# Substitutions in a nanobody designed against PemK

The binder covers a surface of the bacterial growth inhibitor PemK made of several β-strands and their neighboring loops, where aromatic and aliphatic side chains lie among charged ones. All structures and outcomes described here are computed by structure prediction, not measured.

Target sequence: MKNFDVCNQEKKEIEQVSPFEFEFNEREIWWCSIGLNIGNEEDGKNTFHERPVLILKKFNKHMTWILPTTSNEKQNIFYHQLFYMHQRFSVILSQLRLISSKRLRRRMVKITERDFISIQNKVILLIKKAEPSM

Starting nanobody: QVQLVESGGGLVQAGASLRLSCAASGSTSGALGGYMGWYRQAPGKQRELVAAIDLYDGSTNYADSVKGRFTISRDRAKNMVYLQMNSLKPEDTAVYYCNFESFTMERRRDSWGQGTQVTVSS

Co-folded model of the target and the binder:
Amino acid sequence: MKNFDVCNQEKKEIEQVSPFEFEFNEREIWWCSIGLNIGNEEDGKNTFHERPVLILKKFNKHMTWILPTTSNEKQNIFYHQLFYMHQRFSVILSQLRLISSKRLRRRMVKITERDFISIQNKVILLIKKAEPSM
Amino acid sequence: QVQLVESGGGLVQAGASLRLSCAASGSTSGALGGYMGWYRQAPGKQRELVAAIDLYDGSTNYADSVKGRFTISRDRAKNMVYLQMNSLKPEDTAVYYCNFESFTMERRRDSWGQGTQVTVSS
């Protein structure tokens, strides 16, 4: 059973955090406090309920769309596989989420423009696709 | 594992300068990102961030209490991080720790030095 009460305390602390003065940008992967969520929504994976996420769209210094990552290597239209510094991971295209930049903890890496454009195109395809292929 | 060795601490009078050095050794193979920085801990207080540098792009962050007086810098070739501390105040008295944070897609890790004492007399 998920310990939502601990997550609620973490949320209160995140709300009060003075962020580091590091800027965040599109194409960057960040460790992010995504917390404990409902059902099959992606959860954080350490004692602080954090998970690496890709910055998909920056609206301003406070608000951004992210895609969570997973080390599980699933092969379907909802996942995009990446390989950086000898590590395989997937971006979960179906779990697009708006977050406050207050949830961003530490920058890891900036993915290539080529990989980023590929991810953007796949997200757009998921949005436009009316039903599974015949 | 990354090992960190601090040097450059000491006893100085207010208004003086000191330069702290942190030598990093060991492998960061497999890490996707990292930060190096300086934290300090005065007696009876919690360890607090002083300055950090993002190893990816060299951007820096400073505690408000040290902005304009302290400068963090990096020598990538020597795996060294420096903290230039100018206009020192008695409030800067603390043990200063070098920190290296490394990241993989699975975990975040910290490495800490043993600390170097900085004492600023009035």
């Amino acid at each position: 059973m998920k310990n939502f009460d601990v997550c609620n305390q973490e949320k209160k602390e995140i709300e009060q955090v003075s962020p580091f003065e590091f800027e965040f940008n599109e194409r960057e992967i960040w460790w992010c406090s995504i917390g404990l969520n409902i059902g099959n929504e992606e959860d954080g994976k350490n004692t602080f309920h954090e998970r690496p996420v890709l910055i998909l769209k920056k609206f301003n210094k406070h608000m951004t769309w992210i895609l969570p990552t997973t080390s599980n290597e699933k092969q379907n239209i909802f996942y995009h596989q990446l390989f950086y510094m000898h590590q395989r991971f997937s971006v979960i295209l179906s779990q697009l989420r708006l977050i406050s930049s207050k949830r961003l903890r530490r920058r890891m890496v900036k993915i290539t423009e080529r990989d980023f454009i590929s991810i953007q195109n796949k997200v757009i395809l998921l949005i436009k696709k009316a039903e599974p292929s015949m | 594992q990354v090992q960190l060795v601090e040097s450059g601490g000491g006893l100085v009078q207010a208004g003086a300068s000191l330069r702290l050095s942190c030598a990093a050794s060991g492998s960061t193979s497999g890490a996707l990102g990292g930060y190096m920085g300086w934290y300090r801990q005065a007696p009876g207080k919690q360890r607090e961030l002083v300055a950090a540098i993002d190893l990816y792009d060299g951007s820096t962050n400073y505690a408000d209490s040290v902005k304009g007086r302290f400068t963090i810098s990096r020598d990538r070739a020597k795996n060294m991080v420096y903290l230039q501390m100018n206009s020192l105040k008695p409030e800067d008295t603390a043990v200063y720790y070098c920190n290296f944070e490394s990241f993989t897609m699975e975990r975040r890790r910290d490495s800490w030095g043993q600390g170097t004492q900085v004492t600023v007399s009035s």

Residues are numbered sequentially along each chain, without an antibody numbering scheme. The nanobody's CDR1 lies against target Met85, Gln87 and Met108, and its CDR2 faces target Phe22 and Arg107. CDR3 reaches target Trp31, Arg106 and a patch around Pro52 and Phe89.

Trial 1. L32F/D54S/D57N alters binder Leu32, which rests against target Tyr84, Met85, Gln87 and Met108 from CDR1, and two CDR2 aspartates that form salt bridges with target Arg107. Applied to the starting design, the set is predicted to disfavor binding strongly. The variant cannot be placed on the target with confidence. Neutralizing both partners of the arginine may be costly, or phenylalanine may crowd the leucine's site.

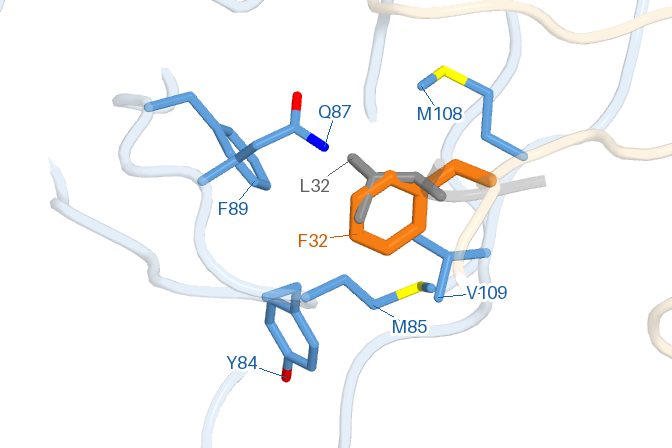
L32F, overlaid on the earlier pose near target Tyr84, Met85, Gln87 and Met108, with the old side chain gray, the new one orange and target residues blue. The close-ups each come from a single predicted structure, whose polar contacts are dashed; the discussion ignores those that don't recur across predictions.

Trial 2. L32V/E106F shortens the same leucine and replaces CDR3 Glu106, which pairs with target Lys45 and hydrogen-bonds to target Ser71. The variant is predicted to bind about as well as the starting design, which is retained. Binder Val32 reaches only target Met85, Phe106 lies against target Ser71 and Gln87, and binder Met105 loses its backbone hydrogen bond to target Lys45. New aromatic packing may offset these losses, or the lost contacts may contribute little.

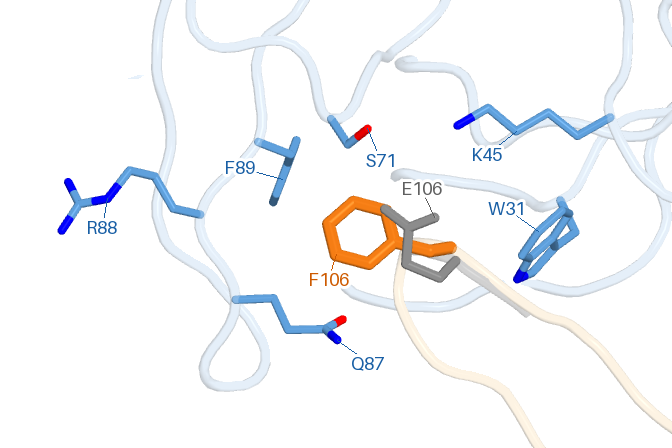
E106F beside target Lys45, Ser71 and Gln87.

Trial 3. M105I/R107G/D110E falls within CDR3. Binder Met105 nestles among target Pro52, Thr69, Phe89 and Met108, while binder Arg107 only grazes target Trp31 and binder Asp110 has no lasting contact. These substitutions weaken predicted binding and leave the pose uncertain. Branched isoleucine may fit poorly where flexible methionine sat, although glycine could also loosen the loop.

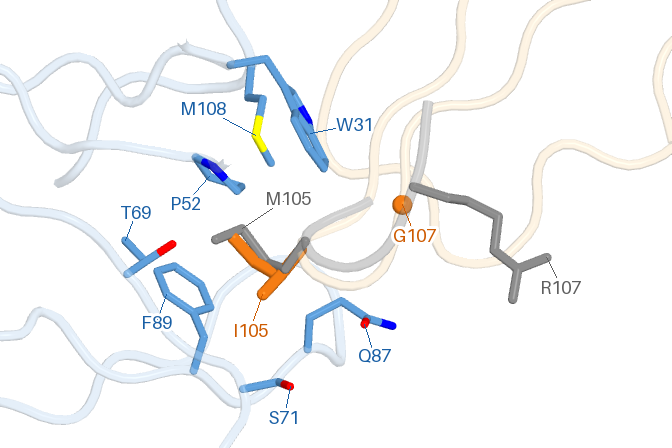
M105I and R107G with target Trp31, Pro52, Thr69 and Phe89.

Trial 4. G33N/E101I/R108E changes CDR1 Gly33, at the edge of target Met108, and two charged CDR3 residues. Binder Glu101 pairs with target Arg106, and binder Arg108 lies on target Trp31 and pairs with target Glu50. The combination is expected to disfavor binding greatly, and no reliable complex emerges. It removes the partners for two salt bridges and would put an acid near target Glu50, either of which could contribute.

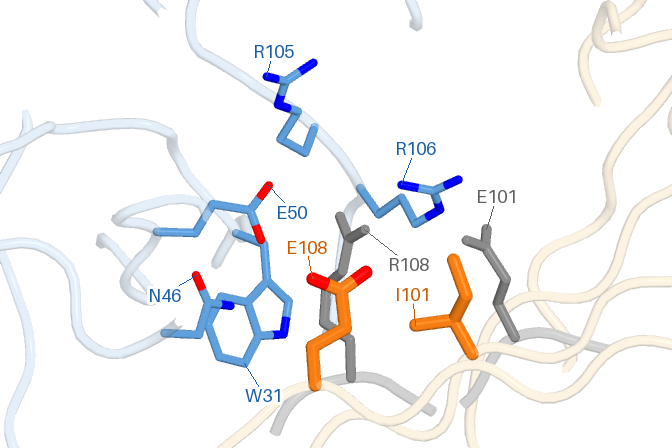
R108E and E101I near target Trp31, Glu50 and Arg106.

Trial 5. G33F/Y35N/F103I enlarges binder Gly33 and removes two aromatic rings. CDR1 Tyr35 touches target Phe22, Arg106 and Arg107, hydrogen-bonding to the backbone of the last, while CDR3 Phe103 meets target Trp31, Arg106 and Met108. The variant is predicted to bind far worse, with no dependable pose. The smaller replacements probably cannot cover as much of the target's strands, and a ring at position 33 may lack room.

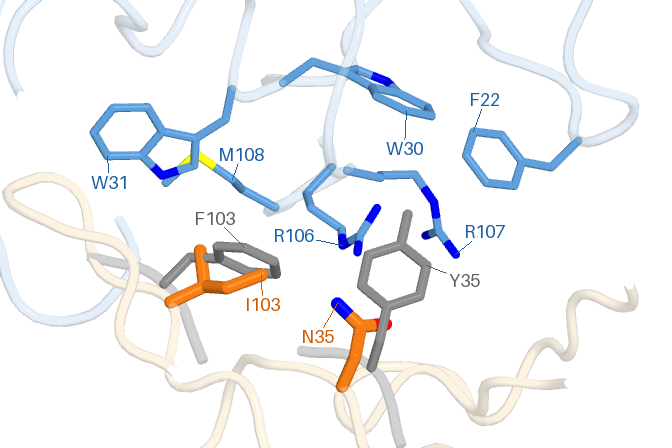
F103I and Y35N with target Phe22, Trp31, Arg106 and Arg107.

Trial 6. G30S/D54S/E101V changes CDR1 Gly30, whose backbone hydrogen-bonds to target Gln87, along with binder Asp54 and Glu101, the partners of target Arg107 and Arg106. Together they greatly weaken modelled binding, and the binder's position is unresolved. As in trial 1, two acids facing target arginines disappear at once, which suggests that this surface needs some opposing charge. No single substitution can be blamed.

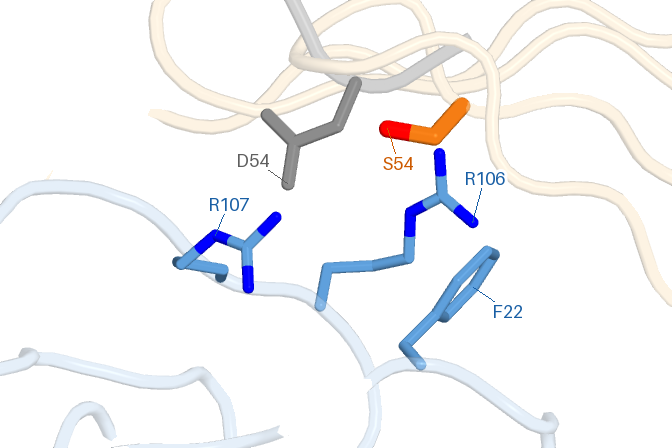
D54S beside target Phe22, Arg106 and Arg107.

Trial 7. S59D/F103H replaces CDR2 Ser59, which touches target Phe22 and hydrogen-bonds to target Arg107, and binder Phe103, which lies by target Trp31 and Met108. The pair is predicted to disfavor binding and yields no trustworthy pose. Smaller, more polar histidine may suit those nonpolar neighbors poorly, though its effect is not separated from that of the aspartate.

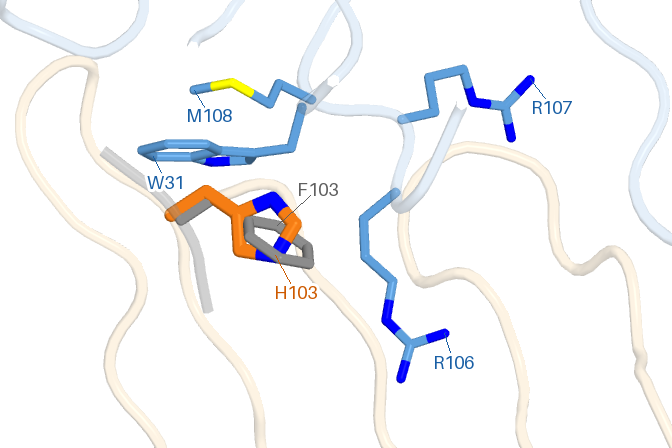
F103H among target Trp31, Arg106 and Met108.

Trial 8. Y56W/T60R/R108K changes CDR2 Tyr56, which touches target Val109, CDR2 Thr60, which brushes target Phe22, and binder Arg108, the partner of target Glu50. The variant is expected to bind worse, and its placement is uncertain. Lysine keeps the charge at position 108, so the cause may lie in side-chain shape, or in the bulk and positive charge added to CDR2.

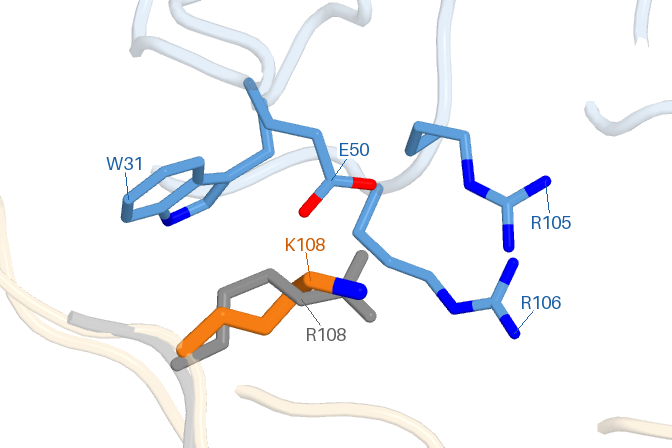
R108K near target Trp31, Glu50 and Arg105.

Trial 9. Y56F/S59D/N61V acts on three CDR2 residues: Tyr56 at target Val109, Ser59 at target Phe22 and Arg107, and Asn61 against target Glu21 and Phe22. The set strengthens predicted binding, and this variant becomes the best design so far. Binder Asp59 now forms a salt bridge with target Arg107, Val61 keeps the asparagine's neighbors, and Phe56 makes no steady contact. Binder Leu32 gains a backbone hydrogen bond with target Val109, while binder Met105 loses touch with target Met108. The added charge pair and a less polar neighbor for target Phe22 plausibly help. Because S59D appears here too, histidine is the likelier liability in trial 7.

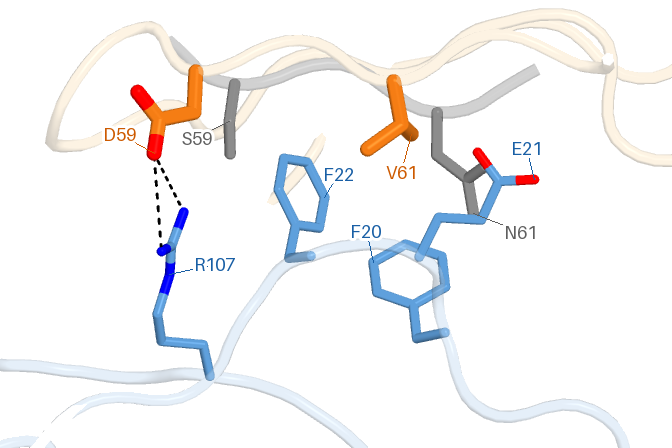
N61V and S59D with target Glu21, Phe22 and Arg107.

Trial 10. L32S/M105L changes two hydrophobic binder residues. Leu32 now spans target Tyr84, Met85, Gln87, Met108 and Val109, and Met105 lies among target Ile29, Pro52, Thr69, Gln87 and Phe89. Applied to the best design so far, the pair is predicted to disfavor binding sharply, leaving no credible pose. Serine lacks the nonpolar character that valine retained in trial 2, and leucine, like isoleucine, may be too branched for the methionine's site.

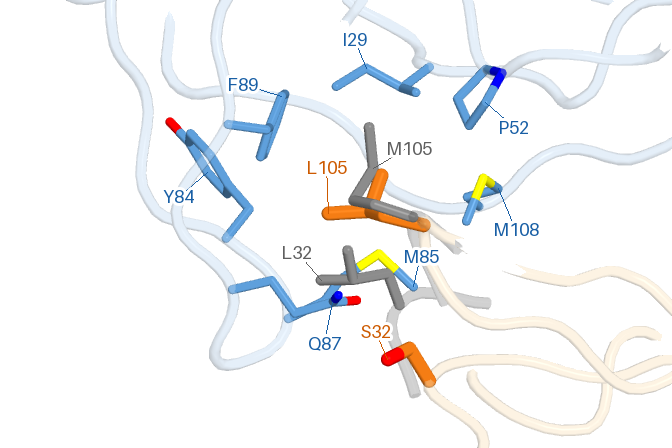
M105L and L32S with target Ile29, Pro52, Met85 and Phe89.

Trial 11. G33N/R108K revisits binder Gly33, which skirts target Arg107 and Met108, and binder Arg108, which contacts target Trp31 and Glu50 close to the like charges of target Arg105 and Arg106. The variant is predicted to bind far worse and cannot be positioned reliably. Every variant with a side chain at position 33 has fared poorly, hinting that glycine's small size or backbone freedom matters, but lysine may share the responsibility.

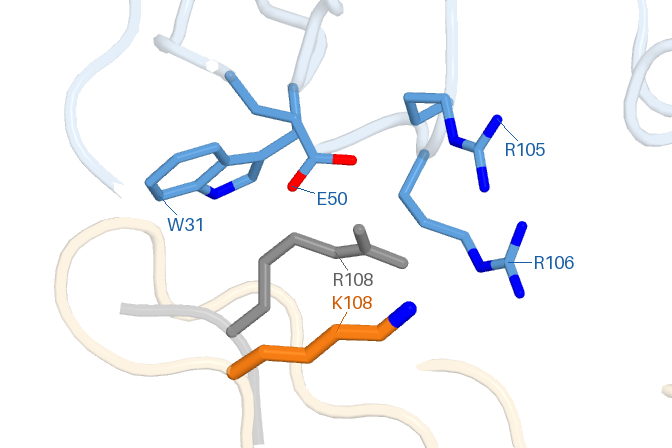
R108K, overlaid on the earlier pose near target Trp31, Glu50, Arg105 and Arg106.

Trial 12. A52S/D54H/F103W changes CDR2 Ala52, at the fringe of target Phe20 and Phe22, binder Asp54, which touches target Phe22 and pairs with target Arg107, and binder Phe103, at target Trp31, Arg106 and Met108. These substitutions weaken computed binding. Binder Ser52 has no stable contact, His54 trades the salt bridge for a hydrogen bond to the backbone of target Met108, and Trp103 no longer touches that methionine. Binder Met105 regains contact with target Met108, but Tyr35 leaves target Phe22, Arg108 leaves target Trp31, and Leu32 loses its backbone hydrogen bond. The scattered losses suggest that larger side chains shift the fit.

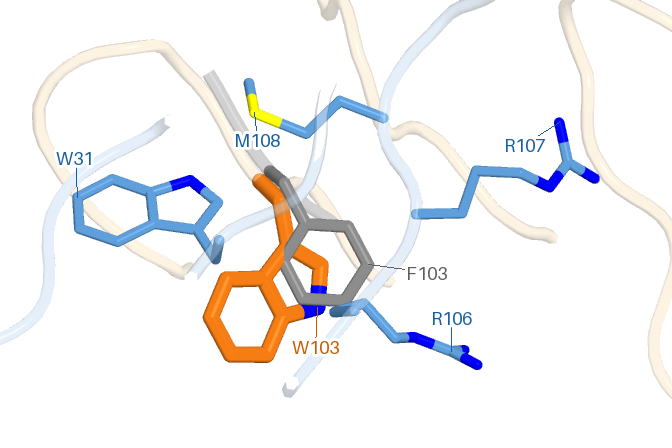
F103W among target Trp31, Arg106 and Met108.

Trial 13. A52V/R108T/D110F enlarges binder Ala52 near target Phe22, shortens binder Arg108 at target Trp31 and Glu50, and replaces binder Asp110, which makes no persistent contact. The combination is predicted to favor binding and becomes the best design so far. Binder Val52 now presses against target Phe22, and Phe110 against target Arg106. Thr108 keeps contact with target Trp31, which binder Phe103 loses. The salt bridge to target Glu50 is gone, but so is a positive charge beside target Arg105 and Arg106. That relief and the added nonpolar contacts may outweigh the loss.

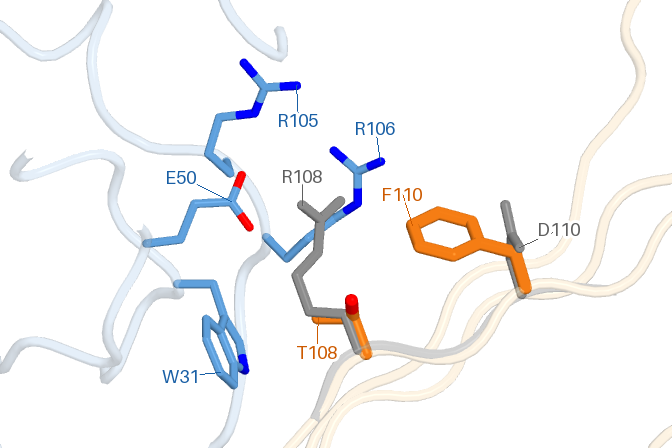
R108T and D110F with target Trp31, Glu50, Arg105 and Arg106.

Trial 14. G34I/D54S changes CDR1 Gly34, which has no regular contact with the target, and binder Asp54, which touches target Phe22 and pairs with target Arg107. The variant is predicted to bind better and is carried forward. Binder Ile34 also makes no steady contact, and Ser54 only skims target Phe22. Binder Phe103 recovers target Trp31, while Leu32 loses target Tyr84 and the hydrogen bond to target Val109. The contacts do not explain the gain. Unlike in trials 1 and 6, however, D54S here leaves binder Asp57, Asp59 and Glu101 all in place, which may make the acid at position 54 dispensable.

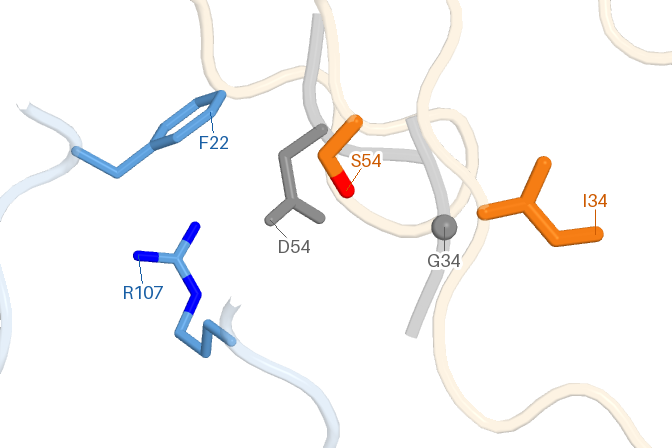
D54S and G34I with target Phe22 and Arg107.

Trial 15. Y35N/S54R replaces binder Tyr35, which lies against target Phe22 and Arg106 and hydrogen-bonds to the backbone of target Arg107, and binder Ser54, at the margin of target Phe22. The pair greatly weakens predicted binding, and no convincing pose remains. Asparagine lacks the tyrosine's reach and ring surface, and the new arginine would bring positive charge toward target Arg107. Either could account for the result.

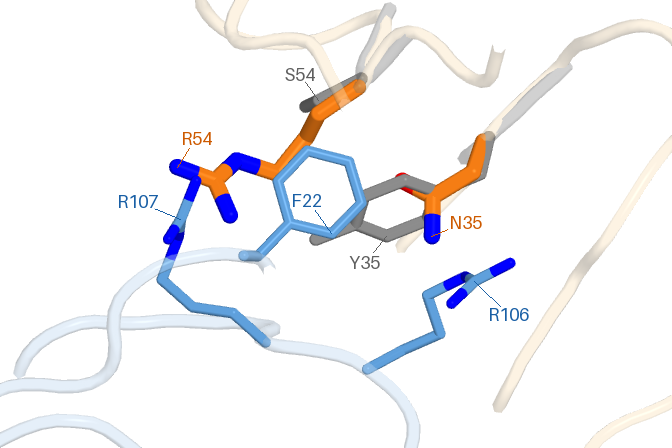
Y35N and S54R, overlaid on the earlier pose near target Phe22, Arg106 and Arg107.

The best design overall comes from trial 14 and carries G34I/A52V/D54S/Y56F/S59D/N61V/R108T/D110F. It is predicted to bind far better than the starting nanobody, and its interface is modelled with confidence.

Final nanobody: QVQLVESGGGLVQAGASLRLSCAASGSTSGALGIYMGWYRQAPGKQRELVAVISLFDGDTVYADSVKGRFTISRDRAKNMVYLQMNSLKPEDTAVYYCNFESFTMERTRFSWGQGTQVTVSS

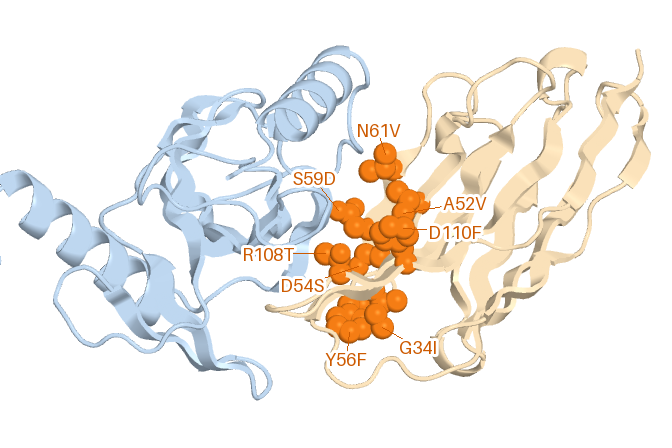
The final complex, with the target pale blue, the binder pale orange and side chains that differ from the start shown as orange spheres.

The predictions favor a binder that meets PemK's arginines with acids and covers the surrounding surface with well-fitting nonpolar groups. Binder Asp57 and Asp59 pair with target Arg107, and binder Glu101 with target Arg105 and Arg106. Binder Tyr35, Val52 and Val61 gather around target Phe22, while Phe103 covers target Trp31 and Met108. Binder position 105 appears to need a flexible methionine among target Ile29, Pro52 and Phe89, and position 32 an aliphatic side chain against target Met85. Small neutral residues are favored at binder positions 54 and 108, given the other substitutions in the final design, and position 106 appears tolerant.

The predictions argue against stripping several acids at once, adding positive charge near the target's arginines, replacing binder Tyr35 or Phe103, and giving binder Gly33 a side chain. Since every trial combines substitutions, these preferences for individual positions remain inferences.